# A Paired Strand and a Tryptophan: Substitutions in a Minibinder for a DUF4265 Domain Protein

The most distinctive residue of this site is a tryptophan, set in a target strand that runs beside the binder's first strand. Around it lie greasy side chains, two glutamates and an arginine, so a binder here must match both oil and charge. The target is a DUF4265 domain-containing protein from Nocardia, and the binder is a 72-residue minibinder. Every structure and every change in binding described here is a model's prediction, not an observation.

Target sequence: MANLEPYGFPGTLEQLWLERQGEDTFKVSCIPFRVYGLALGDRVRLDPADQQVTELLEKSEHRVIRILLLPTLSDDEATQLHGAIDRAITQSHLKSEWSGDRHIAIDLPPDRDLDTVWALIRDAAKDRMIAWEWGDVEQFQPGDVK

Starting binder sequence: REVAFVRIGPGTASIYFEDVEDAEYLDDGYVLVTVRINGEVVRVRVPRRDFETAKRRYEEEPERYRIHGELQ

The predicted pose of the binder on its target:
Amino acid sequence: MANLEPYGFPGTLEQLWLERQGEDTFKVSCIPFRVYGLALGDRVRLDPADQQVTELLEKSEHRVIRILLLPTLSDDEATQLHGAIDRAITQSHLKSEWSGDRHIAIDLPPDRDLDTVWALIRDAAKDRMIAWEWGDVEQFQPGDVK
Amino acid sequence: REVAFVRIGPGTASIYFEDVEDAEYLDDGYVLVTVRINGEVVRVRVPRRDFETAKRRYEEEPERYRIHGELQ
């Protein structure tokens, strides 16, 4: 498991989709890609003045795995691995979101069989084709860099 | 659905292709995309290849696709 930030995924302004749960309380309805410590189904609070997530109120039992197809792969190799990842996700009935051709975030519910996905991750990481990480390798902290 | 941002670093943005309102192709190999969220305008310079990939995939199979680039 590795931190993906050295591979060109530094901190960012990340758009999330939310479902309102109360006056200033929302549930994350997407798969967070770069923020650490948030996952599908988490309850958060927004600052209505700037639409920023200011607080994690309650964790869901979901986790996020993020995979980067390394730049050392040719376009053909990346396309083949992309397809293999999509097939494993479909076979496991998981939800995922891609950013470009080489970066994917996968939602992991607490009760899913992950054997197919883990086998793929293990083999690809051993062959140095990907870097991957848990999305909760760090706790959520709202950023204030501007 | 509703939309929010998490600010976790300088100078870049990650947005959903589905929410892009405008795209201007630049002559340096980037696309300047515009997202409007609750009246706030966010502009991001995205590599053309990444934008075209998201556009093609969304047109073929409407799914959530992200694009990433420099915040303007």

The tryptophan is target Trp17. In the starting model, binder strand 1 pairs backbone to backbone with target Glu14, Leu16 and Leu18, while binder Arg66 forms salt bridges with target Glu14 and Glu97. Each variant below is built on the incumbent, the best design so far, and replaces it only if predicted to bind better.

1. The first variant carries Val3→Ser in strand 1 and His68→Gln in strand 6. Val3 packs on target Gln15; His68 packs on and hydrogen-bonds to target Arg34. The variant is predicted to gain a great deal of affinity for the target, and it becomes the incumbent. Ser3 now hydrogen-bonds to Gln15, and Gln68 reaches Arg34, Ser99 and His103 while packing on Phe33. Polar side chains probably suit these polar neighbors, though the two substitutions cannot be separated.

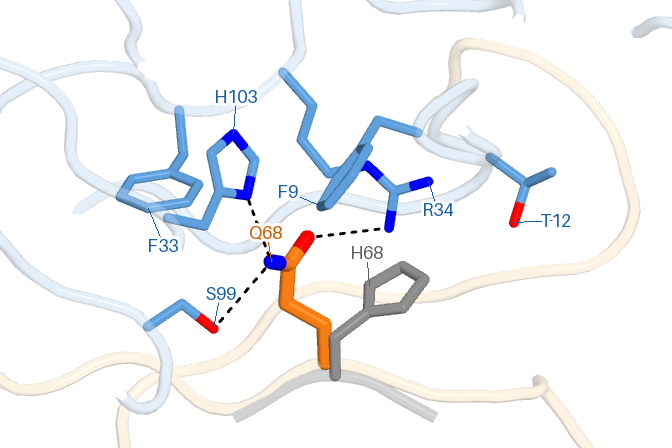
Close-up of His68→Gln, with the old side chain gray, the new one orange and target residues including Phe33, Arg34, Ser99 and His103 blue. Each close-up shows one of several predicted models, with close polar atoms joined by dashes; the text counts only contacts that most of the models share.

2. Asp50→Tyr changes a helix 1 residue that packs on target Gly100. If the binder undergoes this substitution, its complex with the target is expected to form far less readily; the incumbent stays. Tyr50 touches Gly100 and Asp101, but binder Gly9 and Gly11 lose their backbone hydrogen bonds to target Thr12. The bulk of the new ring may be hard to fit here.

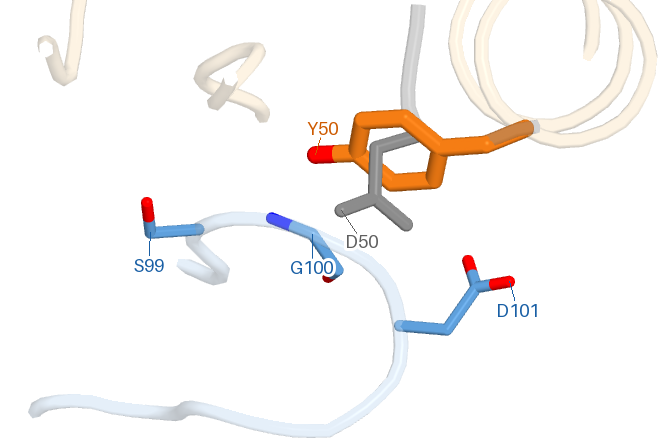
Close-up of Asp50→Tyr beside target Ser99, Gly100 and Asp101.

3. This variant pairs Phe5→Leu in strand 1 with Asp19→Asn in a loop. Phe5 packs on target Leu13, Glu14, Gln15 and Gln52; Asp19 hydrogen-bonds to Gln15 and Trp17. The binder bearing both is predicted to stick to the target far worse than the incumbent, which is retained. Leu5 keeps Leu13 and Gln15 but not Glu14 or Gln52, and Asn19 keeps only the bond to Gln15, though it packs on Trp17. Leucine's smaller, non-aromatic side chain may fill the site less well, but the share due to each substitution is unknown.

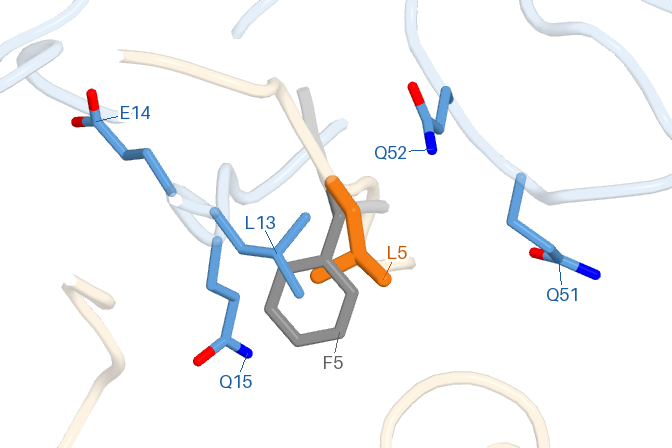
Close-up of Phe5→Leu near target Leu13, Glu14, Gln15, Gln51 and Gln52.

4. Thr12→Ile lies in strand 2, where the Thr12 side chain hydrogen-bonds to target Arg34 and the backbone bonds to target Thr12 and Leu13. The variant is predicted to gain affinity for the target, and it is carried forward. Ile12 gives up the bond to Arg34 and packs against that residue instead. The likeliest benefit is extra greasy surface buried against the long arginine side chain.

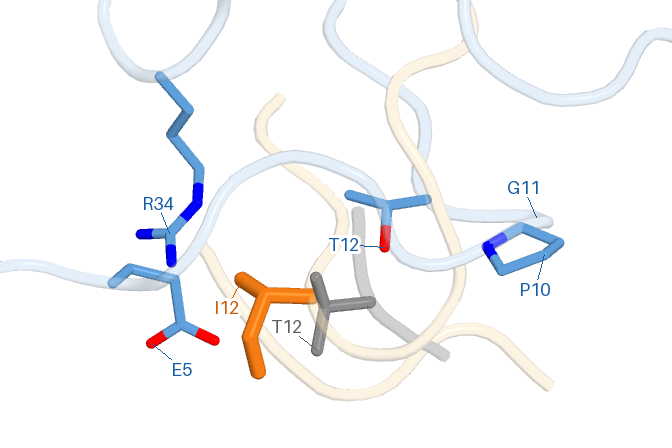
Close-up of Thr12→Ile near target Glu5, Pro10, Gly11, Thr12 and Arg34.

5. Phe5→Tyr keeps an aromatic ring in strand 1 and adds a hydroxyl. Phe5 packs on target Leu13, Gln15 and Gln52 and pairs through its backbone with Val53. If the binder undergoes this substitution, its complex is modelled to form far less readily, so the incumbent stands. Tyr5 gains a side-chain hydrogen bond to the backbone of target Asp50, yet neighboring Val6 loses its packing on Glu14 and Phe140. The added polar group may disturb a snug, largely greasy fit.

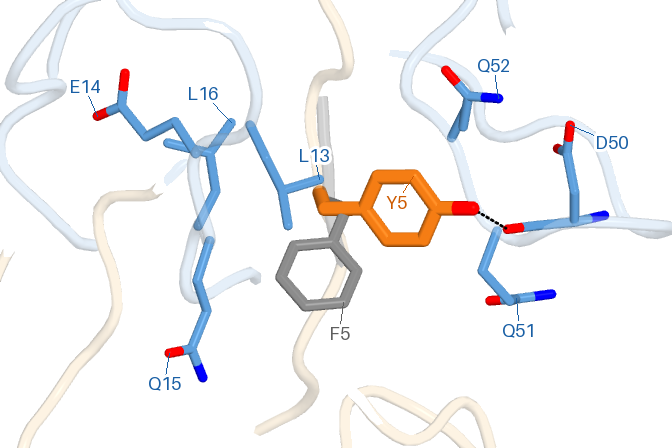
Close-up of Phe5→Tyr near target Leu13, Gln15, Asp50, Gln51 and Gln52.

6. Gly11→Arg changes a loop residue whose backbone hydrogen-bonds to target Thr12. The binder bearing it is predicted to stick to the target worse than the incumbent, which remains in place. Arg11 pairs through its backbone with target Gly11, but binder Gly9 loses its bond to Thr12. The long, charged side chain gains no target contact of its own, which may leave its bulk uncompensated.

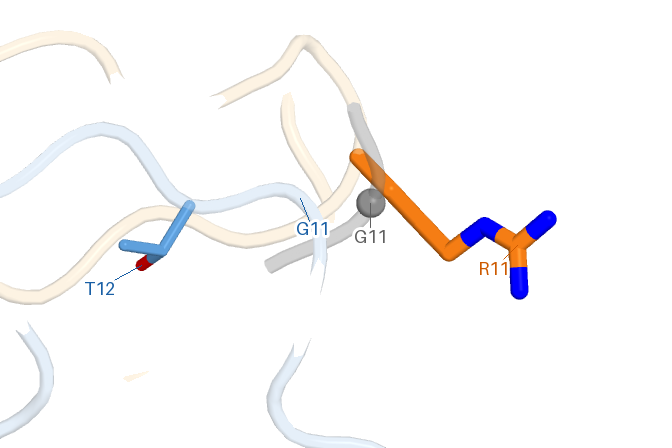
Close-up of Gly11→Arg near target Gly11 and Thr12.

7. Two helix 1 substitutions come together: Asp50→Trp and Arg57→Phe. Asp50 packs on target Gly100; Arg57 forms a salt bridge with Asp101 and hydrogen-bonds to the backbone of Gly100. The variant is expected to lose much of its affinity for the target and is set aside. Trp50 packs on Pro6 and Tyr7, and Phe57 on His82 and Asp101. Phenylalanine cannot replace the lost charge pairing, a probable cost, though Trp50 may contribute as well.

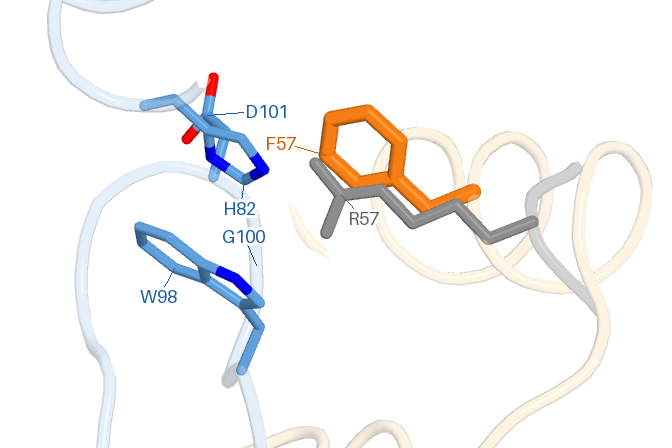
Close-up of Arg57→Phe near target His82, Trp98, Gly100 and Asp101.

8. Glu2→Ile lies in strand 1. Glu2 pairs through its backbone with target Leu18 and forms a salt bridge with Arg20. If the binder undergoes this substitution, its complex is predicted to form about as readily as before, so the incumbent is kept. Ile2 retains the backbone pairing and packs on Leu18 and Phe26. Greasy contact seems to compensate for the lost salt bridge.

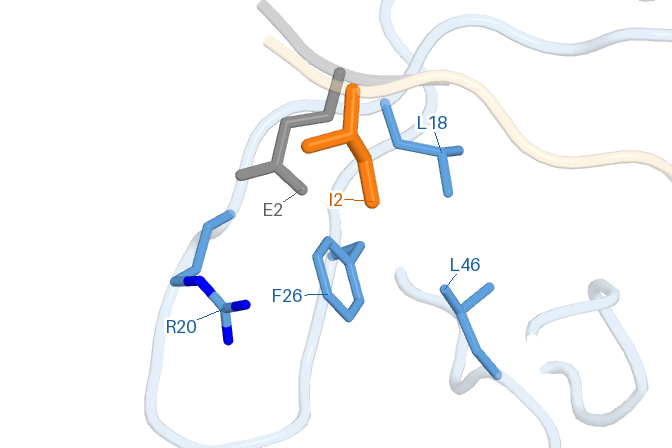
Close-up of Glu2→Ile near target Leu18, Arg20, Phe26 and Leu46.

9. Phe5→Tyr returns, now with Tyr16→His in strand 2. Phe5 has the contacts described above; Tyr16 packs on target Gln15, Trp17 and Glu97 and hydrogen-bonds to Glu97. The binder bearing both is modelled to stick to the target far worse than the incumbent, which stays. Tyr5 lacks even the side-chain bond to Asp50, and His16 loses Glu97 while touching Cys30. Since Phe5→Tyr alone is already predicted to be very costly, the effect of His16 remains unclear.

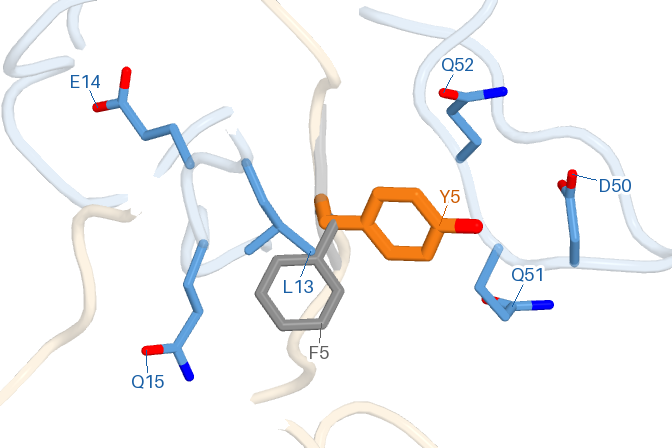
Close-up of Phe5→Tyr, in the variant that also carries Tyr16→His, near target Leu13, Gln15, Asp50 and Gln52.

10. Ala4→Glu places a longer, charged side chain in strand 1. Ala4 pairs through its backbone with target Leu16 and packs on Leu46. The variant is predicted to lose a great deal of affinity for the target, and the incumbent is unchanged. Glu4 keeps the pairing and touches Leu18, Leu46 and Gln51, but Phe5 loses its backbone pairing with Val53. A charge against leucines is a plausible penalty.

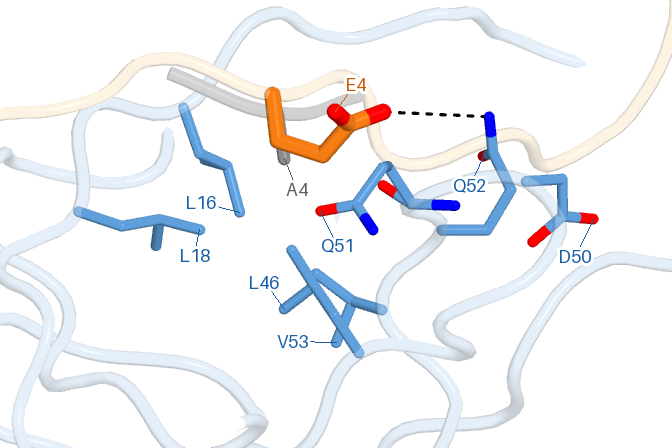
Close-up of Ala4→Glu near target Leu16, Leu18, Leu46, Gln51 and Val53.

11. Glu2→Ile is combined with Ile8→Asn, in the loop after strand 1. Glu2 again bridges to target Arg20; Ile8 pairs through its backbone with Thr12 and packs on Thr12, Arg34 and Val35. If the binder undergoes both substitutions, its complex is expected to form more readily, and this variant becomes the incumbent. Ile2 packs on Leu18 and Phe26, while Asn8 keeps the backbone pairing but packs only on Val145. Ile2 alone made little difference, so the gain points to Asn8 or to the combination; the contacts do not explain it.

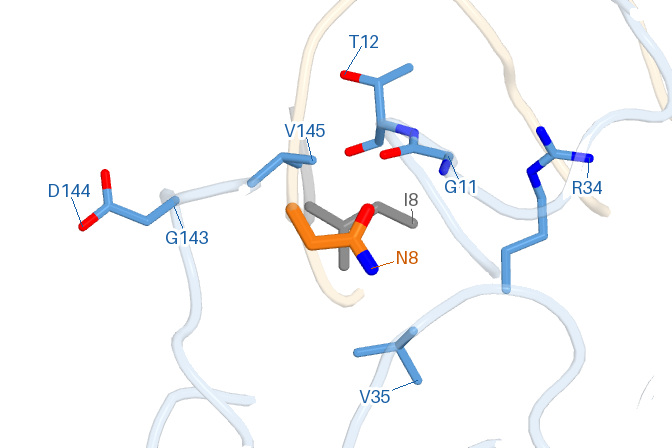
Close-up of Ile8→Asn near target Thr12, Arg34, Val35, Gly143 and Val145.

12. Tyr16→Trp is paired with Gln68→Phe in strand 6. Tyr16 hydrogen-bonds to target Glu97; Gln68 hydrogen-bonds to Arg34, Ser99 and His103. The binder bearing both is predicted to stick to the target far worse than the incumbent, which is retained. Trp16 still packs on Trp17 and Glu97, and Phe68 on Phe33, Arg34 and Ser99, but those side-chain hydrogen bonds are gone. Their loss is a likely cause, without showing which substitution matters more.

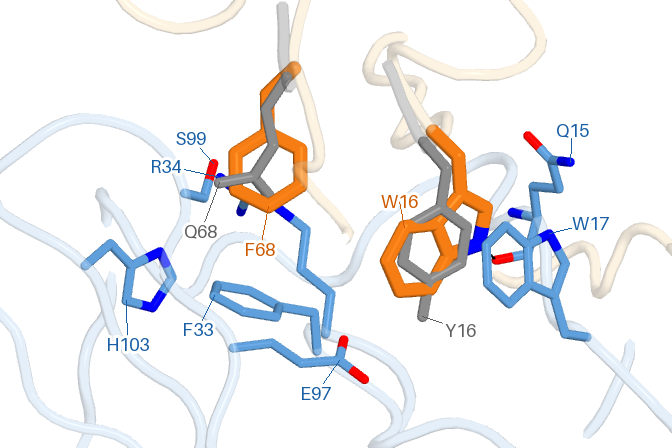
Close-up of Tyr16→Trp and Gln68→Phe near target Gln15, Trp17, Phe33, Arg34, Glu97, Ser99 and His103.

13. Arg66→Glu and Ile67→Phe are neighbors in strand 6. Arg66 forms salt bridges with target Glu14 and Glu97 and pairs through its backbone with Trp98; Ile67 makes only marginal contact with Ser99. The variant is modelled to lose much of its affinity for the target, leaving the incumbent in place. The prediction settles on no reliable bound arrangement, so new contacts cannot be read. Reversing the charge at position 66 would set glutamate against two glutamates, a probable source of repulsion, although Phe67 is not excluded.

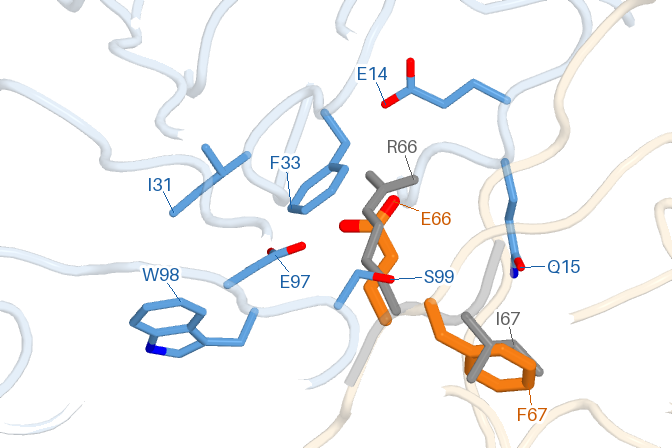
Close-up of Arg66→Glu and Ile67→Phe, with the variant laid onto the earlier design's pose, near target Glu14, Phe33, Glu97, Trp98 and Ser99.

14. Arg1→Tyr and Asn8→Asp both fall in loops. Arg1 packs on target Trp17; Asn8 pairs through its backbone with Thr12 and packs on Val145. If the binder undergoes both substitutions, its complex is predicted to form far less readily, and the incumbent stays. Again the model cannot place the variant dependably. No contacts are available to explain the loss or to divide it between the two positions.

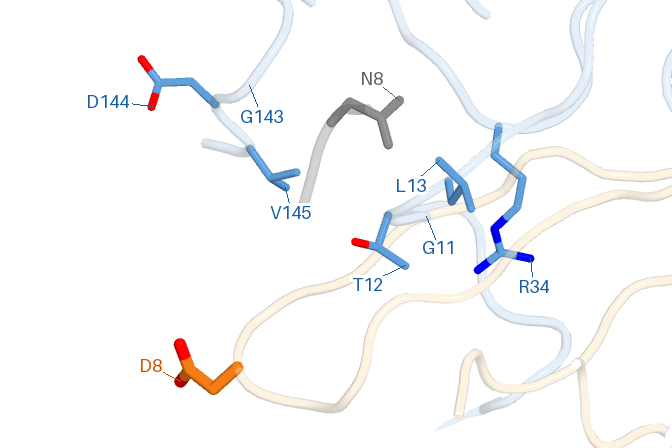
Close-up of Asn8→Asp, with the variant laid onto the earlier design's pose, near target Thr12, Arg34, Gly143 and Val145.

15. Ala4→Pro is combined with Asp19→Gly. Ala4 pairs through its backbone with target Leu16; Asp19 hydrogen-bonds to Gln15 and Trp17. The binder bearing both is expected to stick to the target far worse than the incumbent, which is kept. Neither new residue holds a lasting contact with the target, and binder Arg64 now pairs with target Asp86. Proline lacks the backbone N–H of other residues, so it may well disrupt strand pairing, but Gly19 also removes a side chain that made hydrogen bonds.

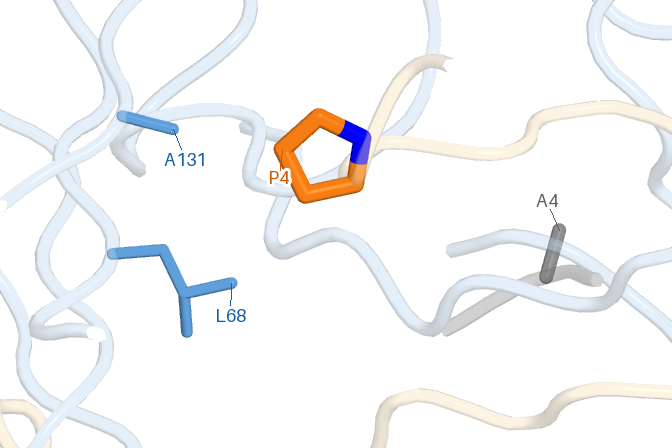
Close-up of Ala4→Pro, with the old binder laid onto the new pose, near target Leu68 and Ala131.

16. Arg7→Leu in strand 1 accompanies Tyr16→Phe in strand 2. Arg7 packs on target Leu13 and pairs through its backbone with Gly143; Tyr16 hydrogen-bonds to Glu97. The variant is predicted to lose a great deal of affinity for the target and is not adopted. Leu7 keeps Leu13 but loses the Gly143 pairing, while Phe16 packs on Gln15, Leu16, Trp17 and Cys30 without reaching Glu97. The missing hydroxyl is a plausible part of the cost, though Leu7 may share it.

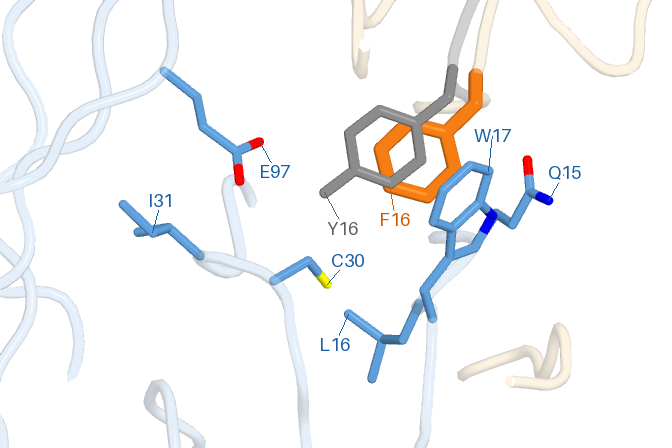
Close-up of Tyr16→Phe near target Gln15, Leu16, Trp17, Cys30 and Glu97.

The overall best design is therefore the variant from paragraph 11. It carries Glu2→Ile, Val3→Ser, Ile8→Asn, Thr12→Ile and His68→Gln, and is predicted to bind far better than the starting binder.

Final binder sequence: RISAFVRNGPGIASIYFEDVEDAEYLDDGYVLVTVRINGEVVRVRVPRRDFETAKRRYEEEPERYRIQGELQ

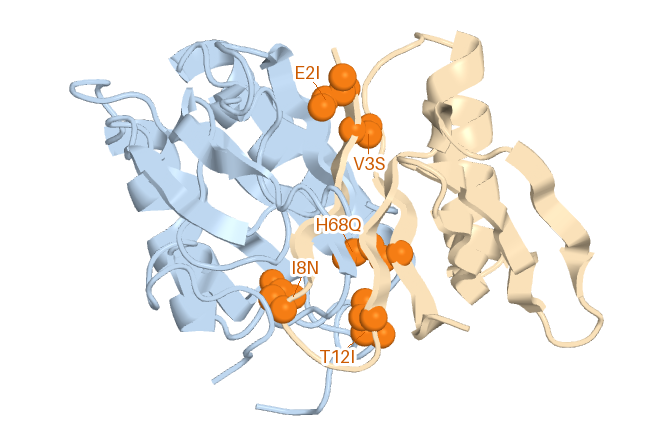
The whole final complex, with the target pale blue, the binder pale orange and the side chains that differ from the start shown as orange spheres.

What this target wants, as far as the predictions show, is a well-paired strand with carefully matched side chains. Binder strand 1 lies along target residues 14 to 18. There the predictions favor a small residue at position 4, since glutamate alone fares badly and proline does too in company, and phenylalanine at position 5, where even tyrosine is costly. Position 2 tolerates either glutamate or isoleucine.

Around target Arg34, the predictions favor isoleucine at position 12 and, less certainly, glutamine at position 68, which also reaches Ser99 and His103. Glycine suits position 11 better than arginine. Asparagine at position 8 looks favorable, but for no clear reason.

Near Trp17 and Glu97, tyrosine at position 16 offers both a ring and a hydrogen bond; every replacement fared badly, though always alongside another substitution. Arginines at 57 and 66 match target acids and are best kept, with the same caution. Aspartate at 50 is preferable to a large aromatic residue. Above all, the predictions advise against putting negative charge near target Glu14 and Glu97, bulk beside Gly100, or anything that might interrupt the strand pairing.